Interviewer: The target is ADP-ribosyl-(dinitrogen reductase) hydrolase from Massilia, possibly just one domain of it: MITAAEIEQCFMNREGGLCVDTRAHHLTDPLTNWFVAKTDQNRVLKIMFVPVKDGVELKSAYEATVEICRIYNKYAKP

The starting nanobody, numbered sequentially along its chain, is: DVQLVESGGGLVNPGGSLRLSCAASGRTSIRNIMGWFRQAPGKEREFVVAIFRGGNTLDAVSLEGRFTISRDNAKNTVYLQINSLRPEDTAVYYCASQPRPGSGGVFHKSKADYWGQGTLVTVSS

Structure prediction before any mutation:
């Protein structure tokens, strides 16, 4: 189970850049952004969010797979 | 006893730049999640940019990276650098503070406990 505190820790702890989800069946307005970061307890999460008129809204959060971490580290430079 | 005070607004030409300041007094900590919103005449208040406690920032995608937030902890002040100003950037700019991370809303208008009075930026056409 992923807590609100863990999600916010990931936003605080993000060291890499942001990726944009451009897959055709996932297109949103505005587009969904994502990143990989660690919680304060070193749990590695993928965070998906959307910047909207009212602020920054979470779309999903789940444990990052090894493959997602590899993709993120290769392409999402600060 | 806790206040946010914006300054630095004014009249500028298109293509110009401005730096807005948001000074905190009292127990308001700019080490919280801080951000800027703006409200153009006849429009809803909208998110511009936020800065998190770790120094990471997020901005509204439609602003094309023209807005940069920064923080000076020693001066208890947050800044908004606005570059390549356009007439549509004309608005009252508000500083906001979110002391606690909100569940579901990472930084959100409804979760910000403290707001400044705003500073007007006018971009001539």
């Amino acid at each position: 189970m992923i807590t609100a505190a863990e999600i916010e820790q990931c936003f605080m702890n993000r060291e890499g850049g942001l990726c944009v989800d451009t897959r055709a069946h996932h297109l949103t307005d505005p587009l969904t952004n994502w990143f990989v970061a660690k919680t304060d307890q070193n749990r590695v999460l993928k965070i998906m969010f959307v910047p909207v008129k009212d602020g920054v809204e979470l779309k999903s959060a789940y444990e990052a797979t090894v493959e997602i971490c590899r993709i993120y580290n290769k392409y999402a430079k600060p | 006893d806790v206040q946010l005070v914006e300054s630095g607004g004014g009249l500028v030409n298109p293509g110009g730049s401005l730096r807005l300041s948001c000074a905190a007094s009292g127990r308001t900590s700019i080490r919280n999640i801080m951000g800027w919103f703006r409200q153009a005449p006849g429009k809803e208040r909208e998110f511009v940019v936020a800065i998190f406690r770790g120094g990471n920032t997020l901005d509204a995608v439609s602003l094309e990276g023209r807005f940069t937030i920064s923080r000076d902890n020693a001066k208890n002040t947050v800044y908004l650098q606005i570059n390549s100003l356009r007439p549509e950037d004309t608005a009252v700019y508000y500083c906001a503070s979110q002391p606690r991370p909100g569940s579901g809303g990472v930084f959100h208008k409804s979760k910000a406990d403290y707001w400044g009075q705003g500073t007007l930026v006018t971009v001539s056409s």

Designer: Every structure and binding effect here is computed, and none is measured.

Interviewer: The first round is D59E in the nanobody's CDR2, where Asp59 only grazes the target's Pro51. What happens?

Designer: Predicted binding is reduced, and the variant finds no reliable placement on the target. So faint an original contact doesn't explain the loss. The starting design remains the template.

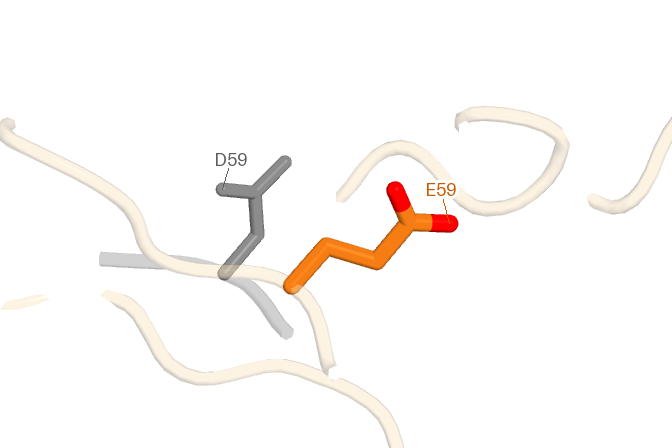
D59E, with no target residue near enough to draw; close-ups show old side chains in gray, new ones in orange and target residues in blue. These views use one predicted model apiece and draw its polar contacts as dashes; the discussion ignores those that don't recur across predictions.

Interviewer: Next come F52M in CDR2 and G102S, S103Q and F107K in CDR3. Phe52 rests against the target's Phe11, and Phe107 forms a backbone hydrogen bond with its Val56. Gly102 and Ser103 make no lasting contact.

Designer: Together they are predicted to destabilize the complex severely. No dependable pose emerges, and the blame can't be assigned to any one mutation.

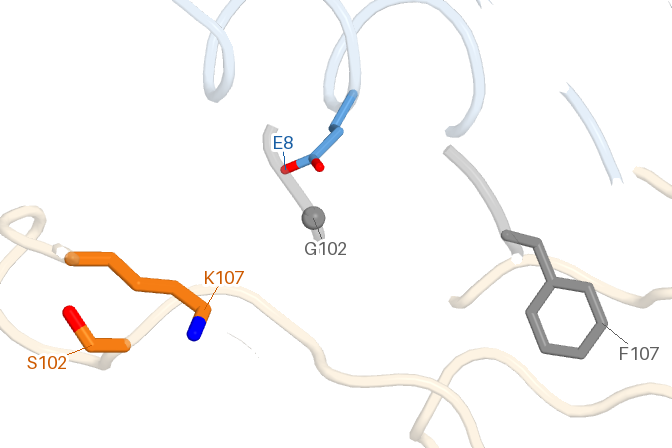
F107K and G102S near target Glu8, with the variant overlaid on the template's pose.

Interviewer: What about N56Y with H108K? Asn56 lies against the target's Arg14 and hydrogen-bonds to the backbone of Phe11, Met12 and Arg14. In CDR3, His108 touches target Asp54.

Designer: Predicted binding is greatly reduced, leaving the pose uncertain. A small amide suits exposed backbone, and a bulky tyrosine probably can't reproduce those bonds, though the lysine may also contribute.

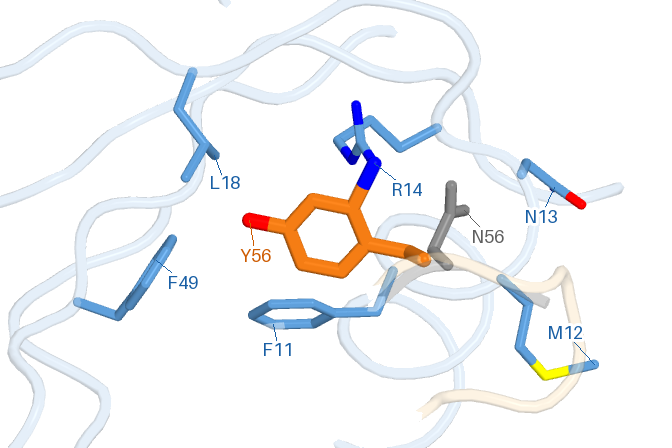
N56Y among target Phe11, Met12, Asn13, Arg14, Leu18 and Phe49.

Interviewer: G54L adds a side chain in CDR2, where Gly54 just brushes the target's Met12.

Designer: That is predicted to destabilize the complex strongly, and no clear binding mode remains. Leucine may be hard to accommodate with the loop in its original position.

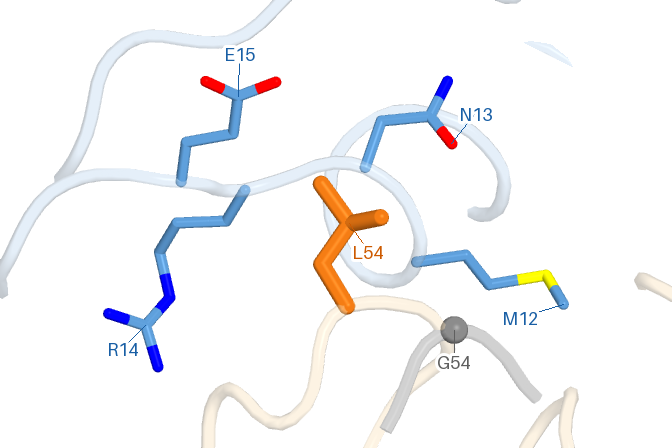
G54L beside target Met12, Asn13, Arg14 and Glu15.

Interviewer: How does D59F fare with F107Q? Asp59 has its faint contact with target Pro51, and Phe107 its backbone bond to target Val56.

Designer: Predicted binding is sharply reduced, without a trustworthy pose. One mutation removes a charge and the other an aromatic ring, and their effects can't be separated.

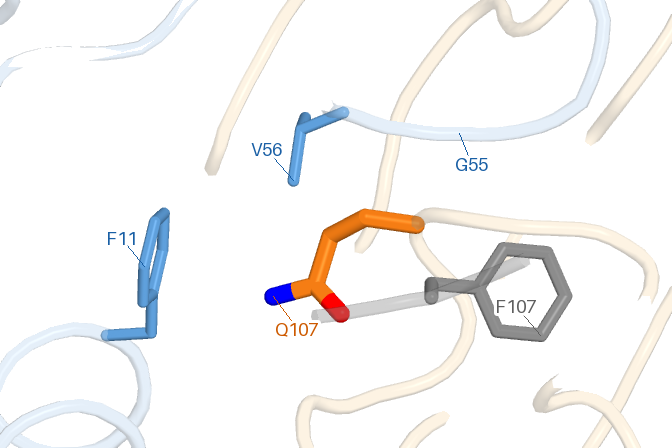
F107Q with target Phe11, Gly55 and Val56.

Interviewer: And G102P, at a CDR3 glycine with no consistent target contact?

Designer: It is predicted to destabilize the complex, and the placement becomes uncertain. Proline restricts the backbone, so it may exclude a loop shape that neighboring residues need.

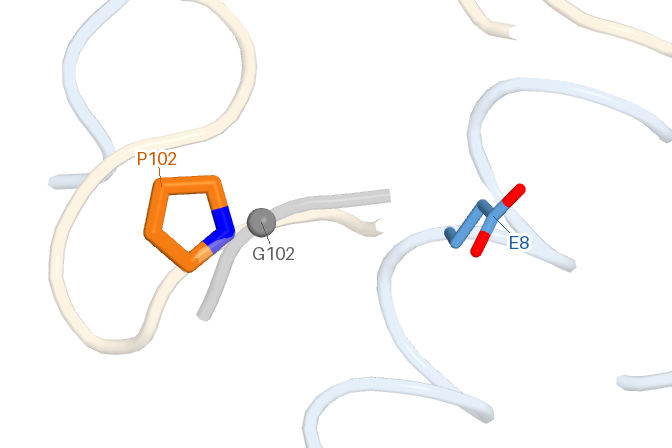
G102P near target Glu8.

Interviewer: L58W changes a CDR2 leucine that nestles against the target's Phe11, Phe49 and Val56.

Designer: With tryptophan, predicted binding is reduced and no pose is convincing. Leucine seems well matched to that hydrophobic patch, where a broad, rigid ring is probably too large.

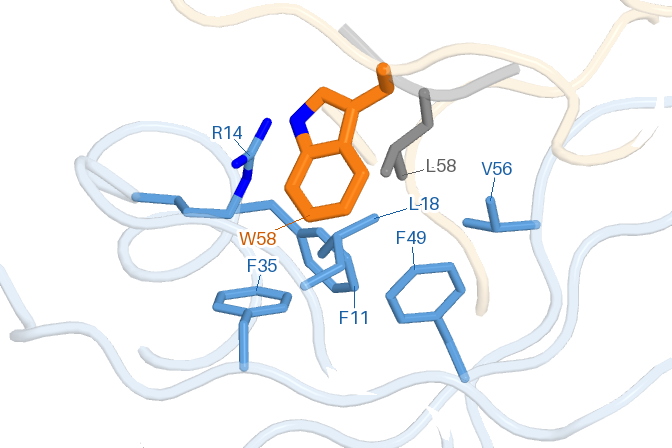
L58W among target Phe11, Arg14, Leu18, Phe35, Phe49 and Val56.

Interviewer: G54I returns to the glycine that skims target Met12. What does isoleucine do?

Designer: Predicted binding is essentially unchanged, so the template stays. The pose shifts, and Ile54 meets the target's Phe11 and Met12. The nanobody's Asp59 gains target Leu18, and its Leu63 gains target Pro51 and Val52. Meanwhile, Phe52 loses target Phe11, Arg53 loses target Met12, and Asn56 loses its bond to the Phe11 backbone.

The gains and losses appear to cancel. Bulk here seems to require a rearrangement, though the contacts don't reveal why isoleucine manages one and leucine doesn't.

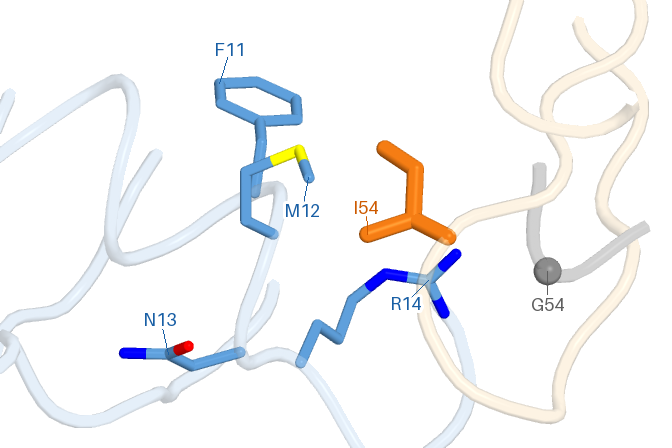
G54I with target Phe11, Met12, Asn13 and Arg14, the old binder overlaid on the new pose.

Interviewer: Now F107H alone. Phe107's contact is that backbone bond with target Val56.

Designer: Predicted binding is drastically reduced, and the nanobody has no well-defined position. Histidine has the same backbone, so that bond alone doesn't explain it. The hydrophobic phenyl ring may support CDR3's shape, which would also fit the losses in the variants carrying lysine or glutamine here.

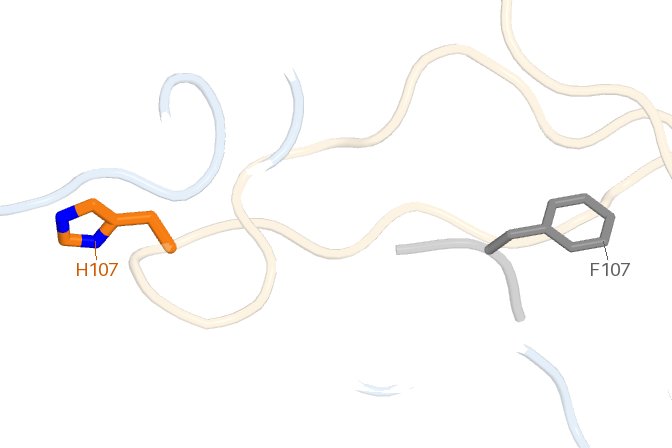
F107H overlaid on the template's pose, with no target residue near enough to draw.

Interviewer: What about F52M by itself, replacing the ring that leans on target Phe11?

Designer: The swap is predicted to destabilize the complex. Met52 still reaches Phe11, but its flexible chain may fit less snugly than a ring or a compact, branched side chain.

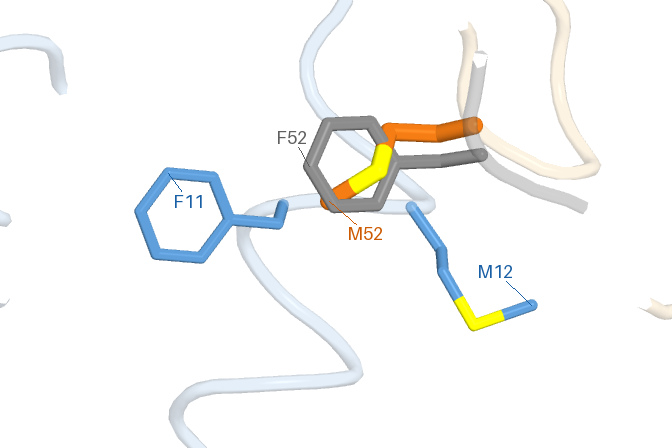
F52M beside target Phe11 and Met12.

Interviewer: The next round pairs F52I with G102S. Again, Phe52 touches target Phe11, while Gly102 has no regular partner.

Designer: Predicted binding is improved, and this becomes the template. Ile52 contacts both Phe11 and Met12 on the target's helix, while Ser102 makes no persistent contact. The nanobody's Asn32 gains target Met12, and its Pro101 gains both Phe11 and Met12. Framework Glu46 loses target Lys53, and Asn56 gives up its bonds to the Phe11 and Met12 backbone.

Fuller coverage of those hydrophobic helix residues may outweigh the losses, but neither mutation can take sole credit.

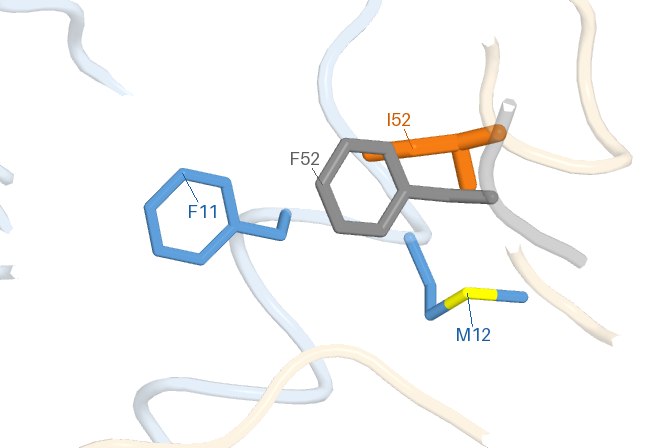
F52I beside target Phe11 and Met12.

Interviewer: P101V then changes the CDR3 proline now lying against target Phe11 and Met12.

Designer: Valine is predicted to stabilize the complex, so it joins Ile52 and Ser102 in the template. Val101 sits against target Glu8, and the nanobody's Asn56 recovers its bond to the Phe11 backbone. Asn32 loses target Met12, Thr57 loses its backbone bond to target Arg14, and Val106 loses target Glu57. Removing proline's ring may let the loop settle better along the helix, although this mixed exchange doesn't establish the cause.

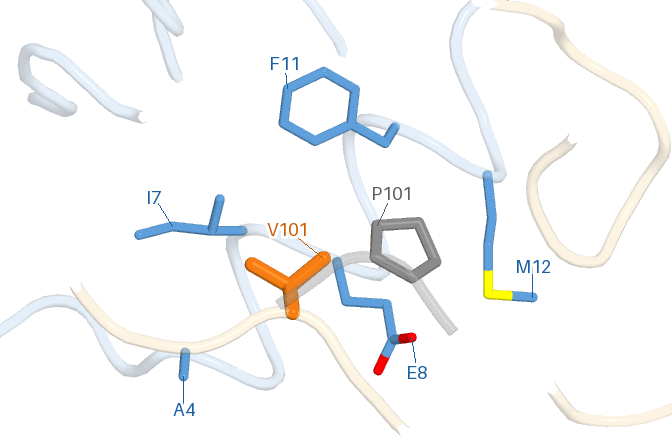
P101V with target Ala4, Ile7, Glu8, Phe11 and Met12.

Interviewer: And V106I? In CDR3, Val106 touches the target's Phe11, Val56 and Leu58, and bonds backbone to backbone with Val56.

Designer: Here predicted binding is reduced. Ile106 keeps those contacts and adds target Phe49 and Glu57, but the nanobody's Asn56 loses its bond to the target's Arg14 backbone. In this template, the extra bulk may nudge CDR2 out of alignment, so touching more residues needn't help.

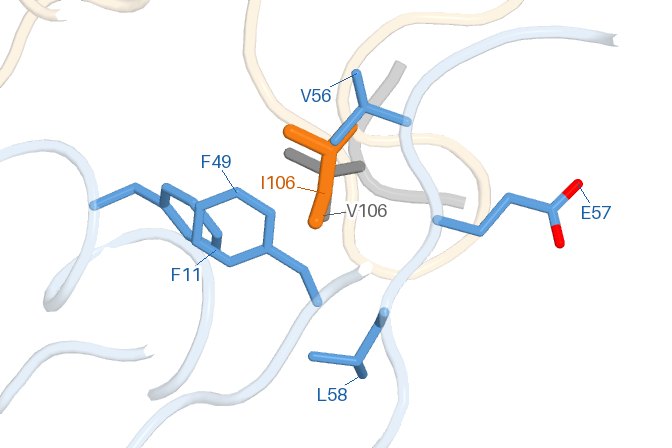
V106I among target Phe11, Phe49, Val56, Glu57 and Leu58.

Interviewer: Take L58F, R100Q, V101N and F107R together. Leu58 fits against target Phe11, Phe49 and Val56. Arg100 grazes target Glu8, Val101 rests on it, and Phe107 bonds to the target's Val56 backbone.

Designer: Predicted binding is heavily reduced, with no credible pose. Enlarging Leu58 and replacing Phe107 both echo earlier losses, but this round isolates neither.

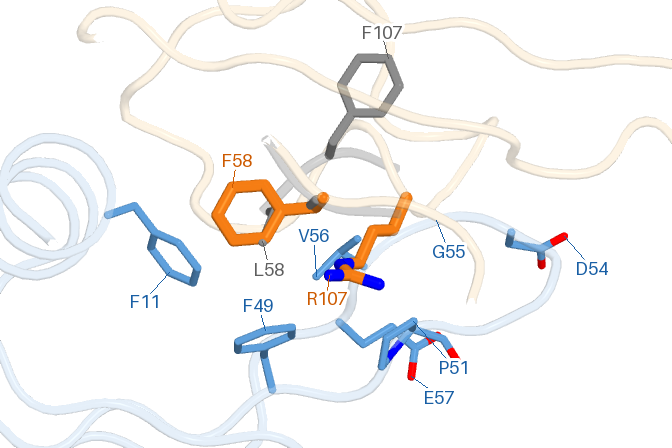
L58F and F107R overlaid on the template's pose, with target Phe11, Phe49, Pro51 and Asp54 through Glu57.

Interviewer: What of R53F with V106Y? In CDR2, Arg53 lies along target Met12. Val106 has its backbone bond to target Val56 and touches Phe11, Val56 and Leu58.

Designer: The pair is predicted to destabilize the complex greatly, and the pose is unresolved. Tyrosine may crowd the space between the target's helix and strand, though replacing arginine could matter too.

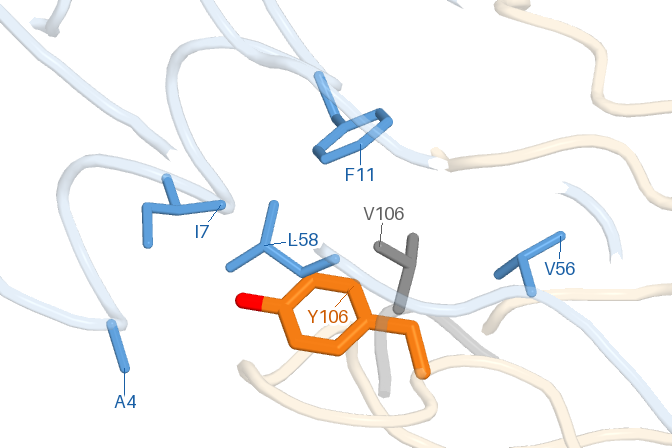
V106Y among target Ala4, Ile7, Phe11, Val56 and Leu58.

Interviewer: Now I52F, G105L, V106I and K109R. Ile52 touches target Phe11 and Met12, and Gly105 skims target Val56 and Leu58. Val106 has the contacts just described. Lys109 lies against target Asp54, forming a salt bridge and a backbone bond with it.

Designer: Predicted binding is improved, and all four mutations enter the template. The restored Phe52 covers target Phe11 and Met12, and Leu105 rests against target Glu57. Ile106 touches target Phe11 and Val56 and retains the backbone bond. Arg109 preserves both the salt bridge and the backbone bond to Asp54.

Leucine may add useful packing along the strand, but no single mutation is shown to be responsible. V106I was unfavorable alone, so either its new neighbors accommodate it or the other mutations outweigh its cost.

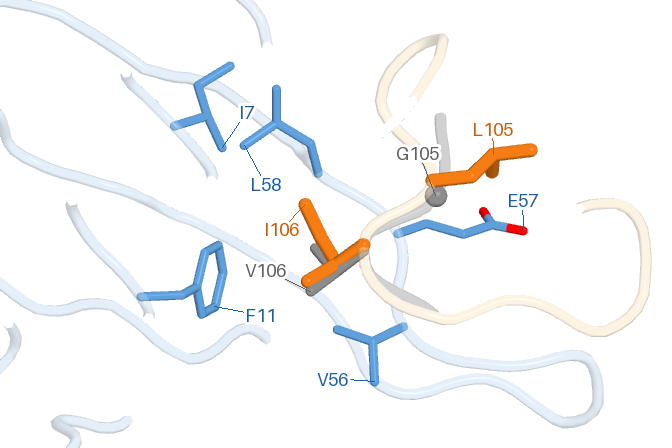
V106I and G105L with target Ile7, Phe11, Val56, Glu57 and Leu58.

Interviewer: Which design is best overall?

Designer: That last one, which differs from the start by P101V, G102S, G105L, V106I and K109R. Its predicted binding is greatly improved over the starting nanobody's, and its interface is modelled with confidence: DVQLVESGGGLVNPGGSLRLSCAASGRTSIRNIMGWFRQAPGKEREFVVAIFRGGNTLDAVSLEGRFTISRDNAKNTVYLQINSLRPEDTAVYYCASQPRVSSGLIFHRSKADYWGQGTLVTVSS

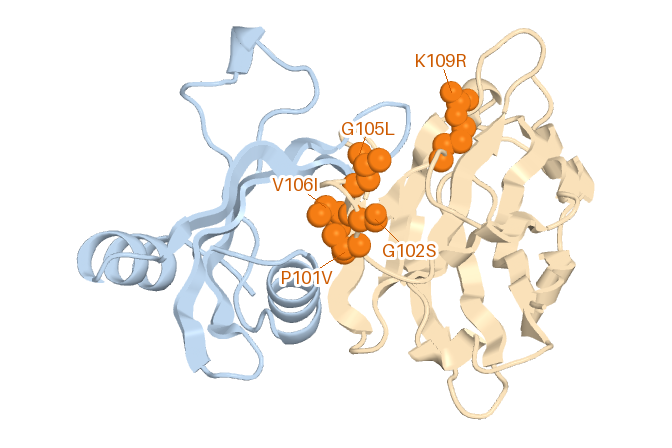
The final complex, with the target pale blue, the nanobody pale orange and side chains that differ from the start as orange spheres.

Interviewer: What does this target want from a binder?

Designer: The predictions favor well-fitted hydrophobic side chains around the target's Phe11, Met12, Phe49 and Val56. On the nanobody, that means phenylalanine or isoleucine at 52, leucine at 58, and valine or, depending on its neighbors, isoleucine at 106. Valine is preferred to proline at 101, beside target Glu8.

They also favor backbone hydrogen bonding. The nanobody's Asn56 and Thr57 hold the end of the target's helix and the following loop. Framework Phe47 and CDR3's Gly104, Ile106, Phe107 and Arg109 pair with the target's backbone between Lys53 and Leu58. Complementary charges flank these bonds in the final design, with nanobody Arg109 meeting target Asp54 and framework Glu44 meeting target Lys53.

The predictions argue for keeping the nanobody's Phe107, whose every replacement came with a large loss. They disfavor methionine at 52, leucine at 54, tryptophan at 58, glutamate at 59 and proline at 102. Tyrosine at 56 or 106 is also suspect, though each appears only alongside another mutation.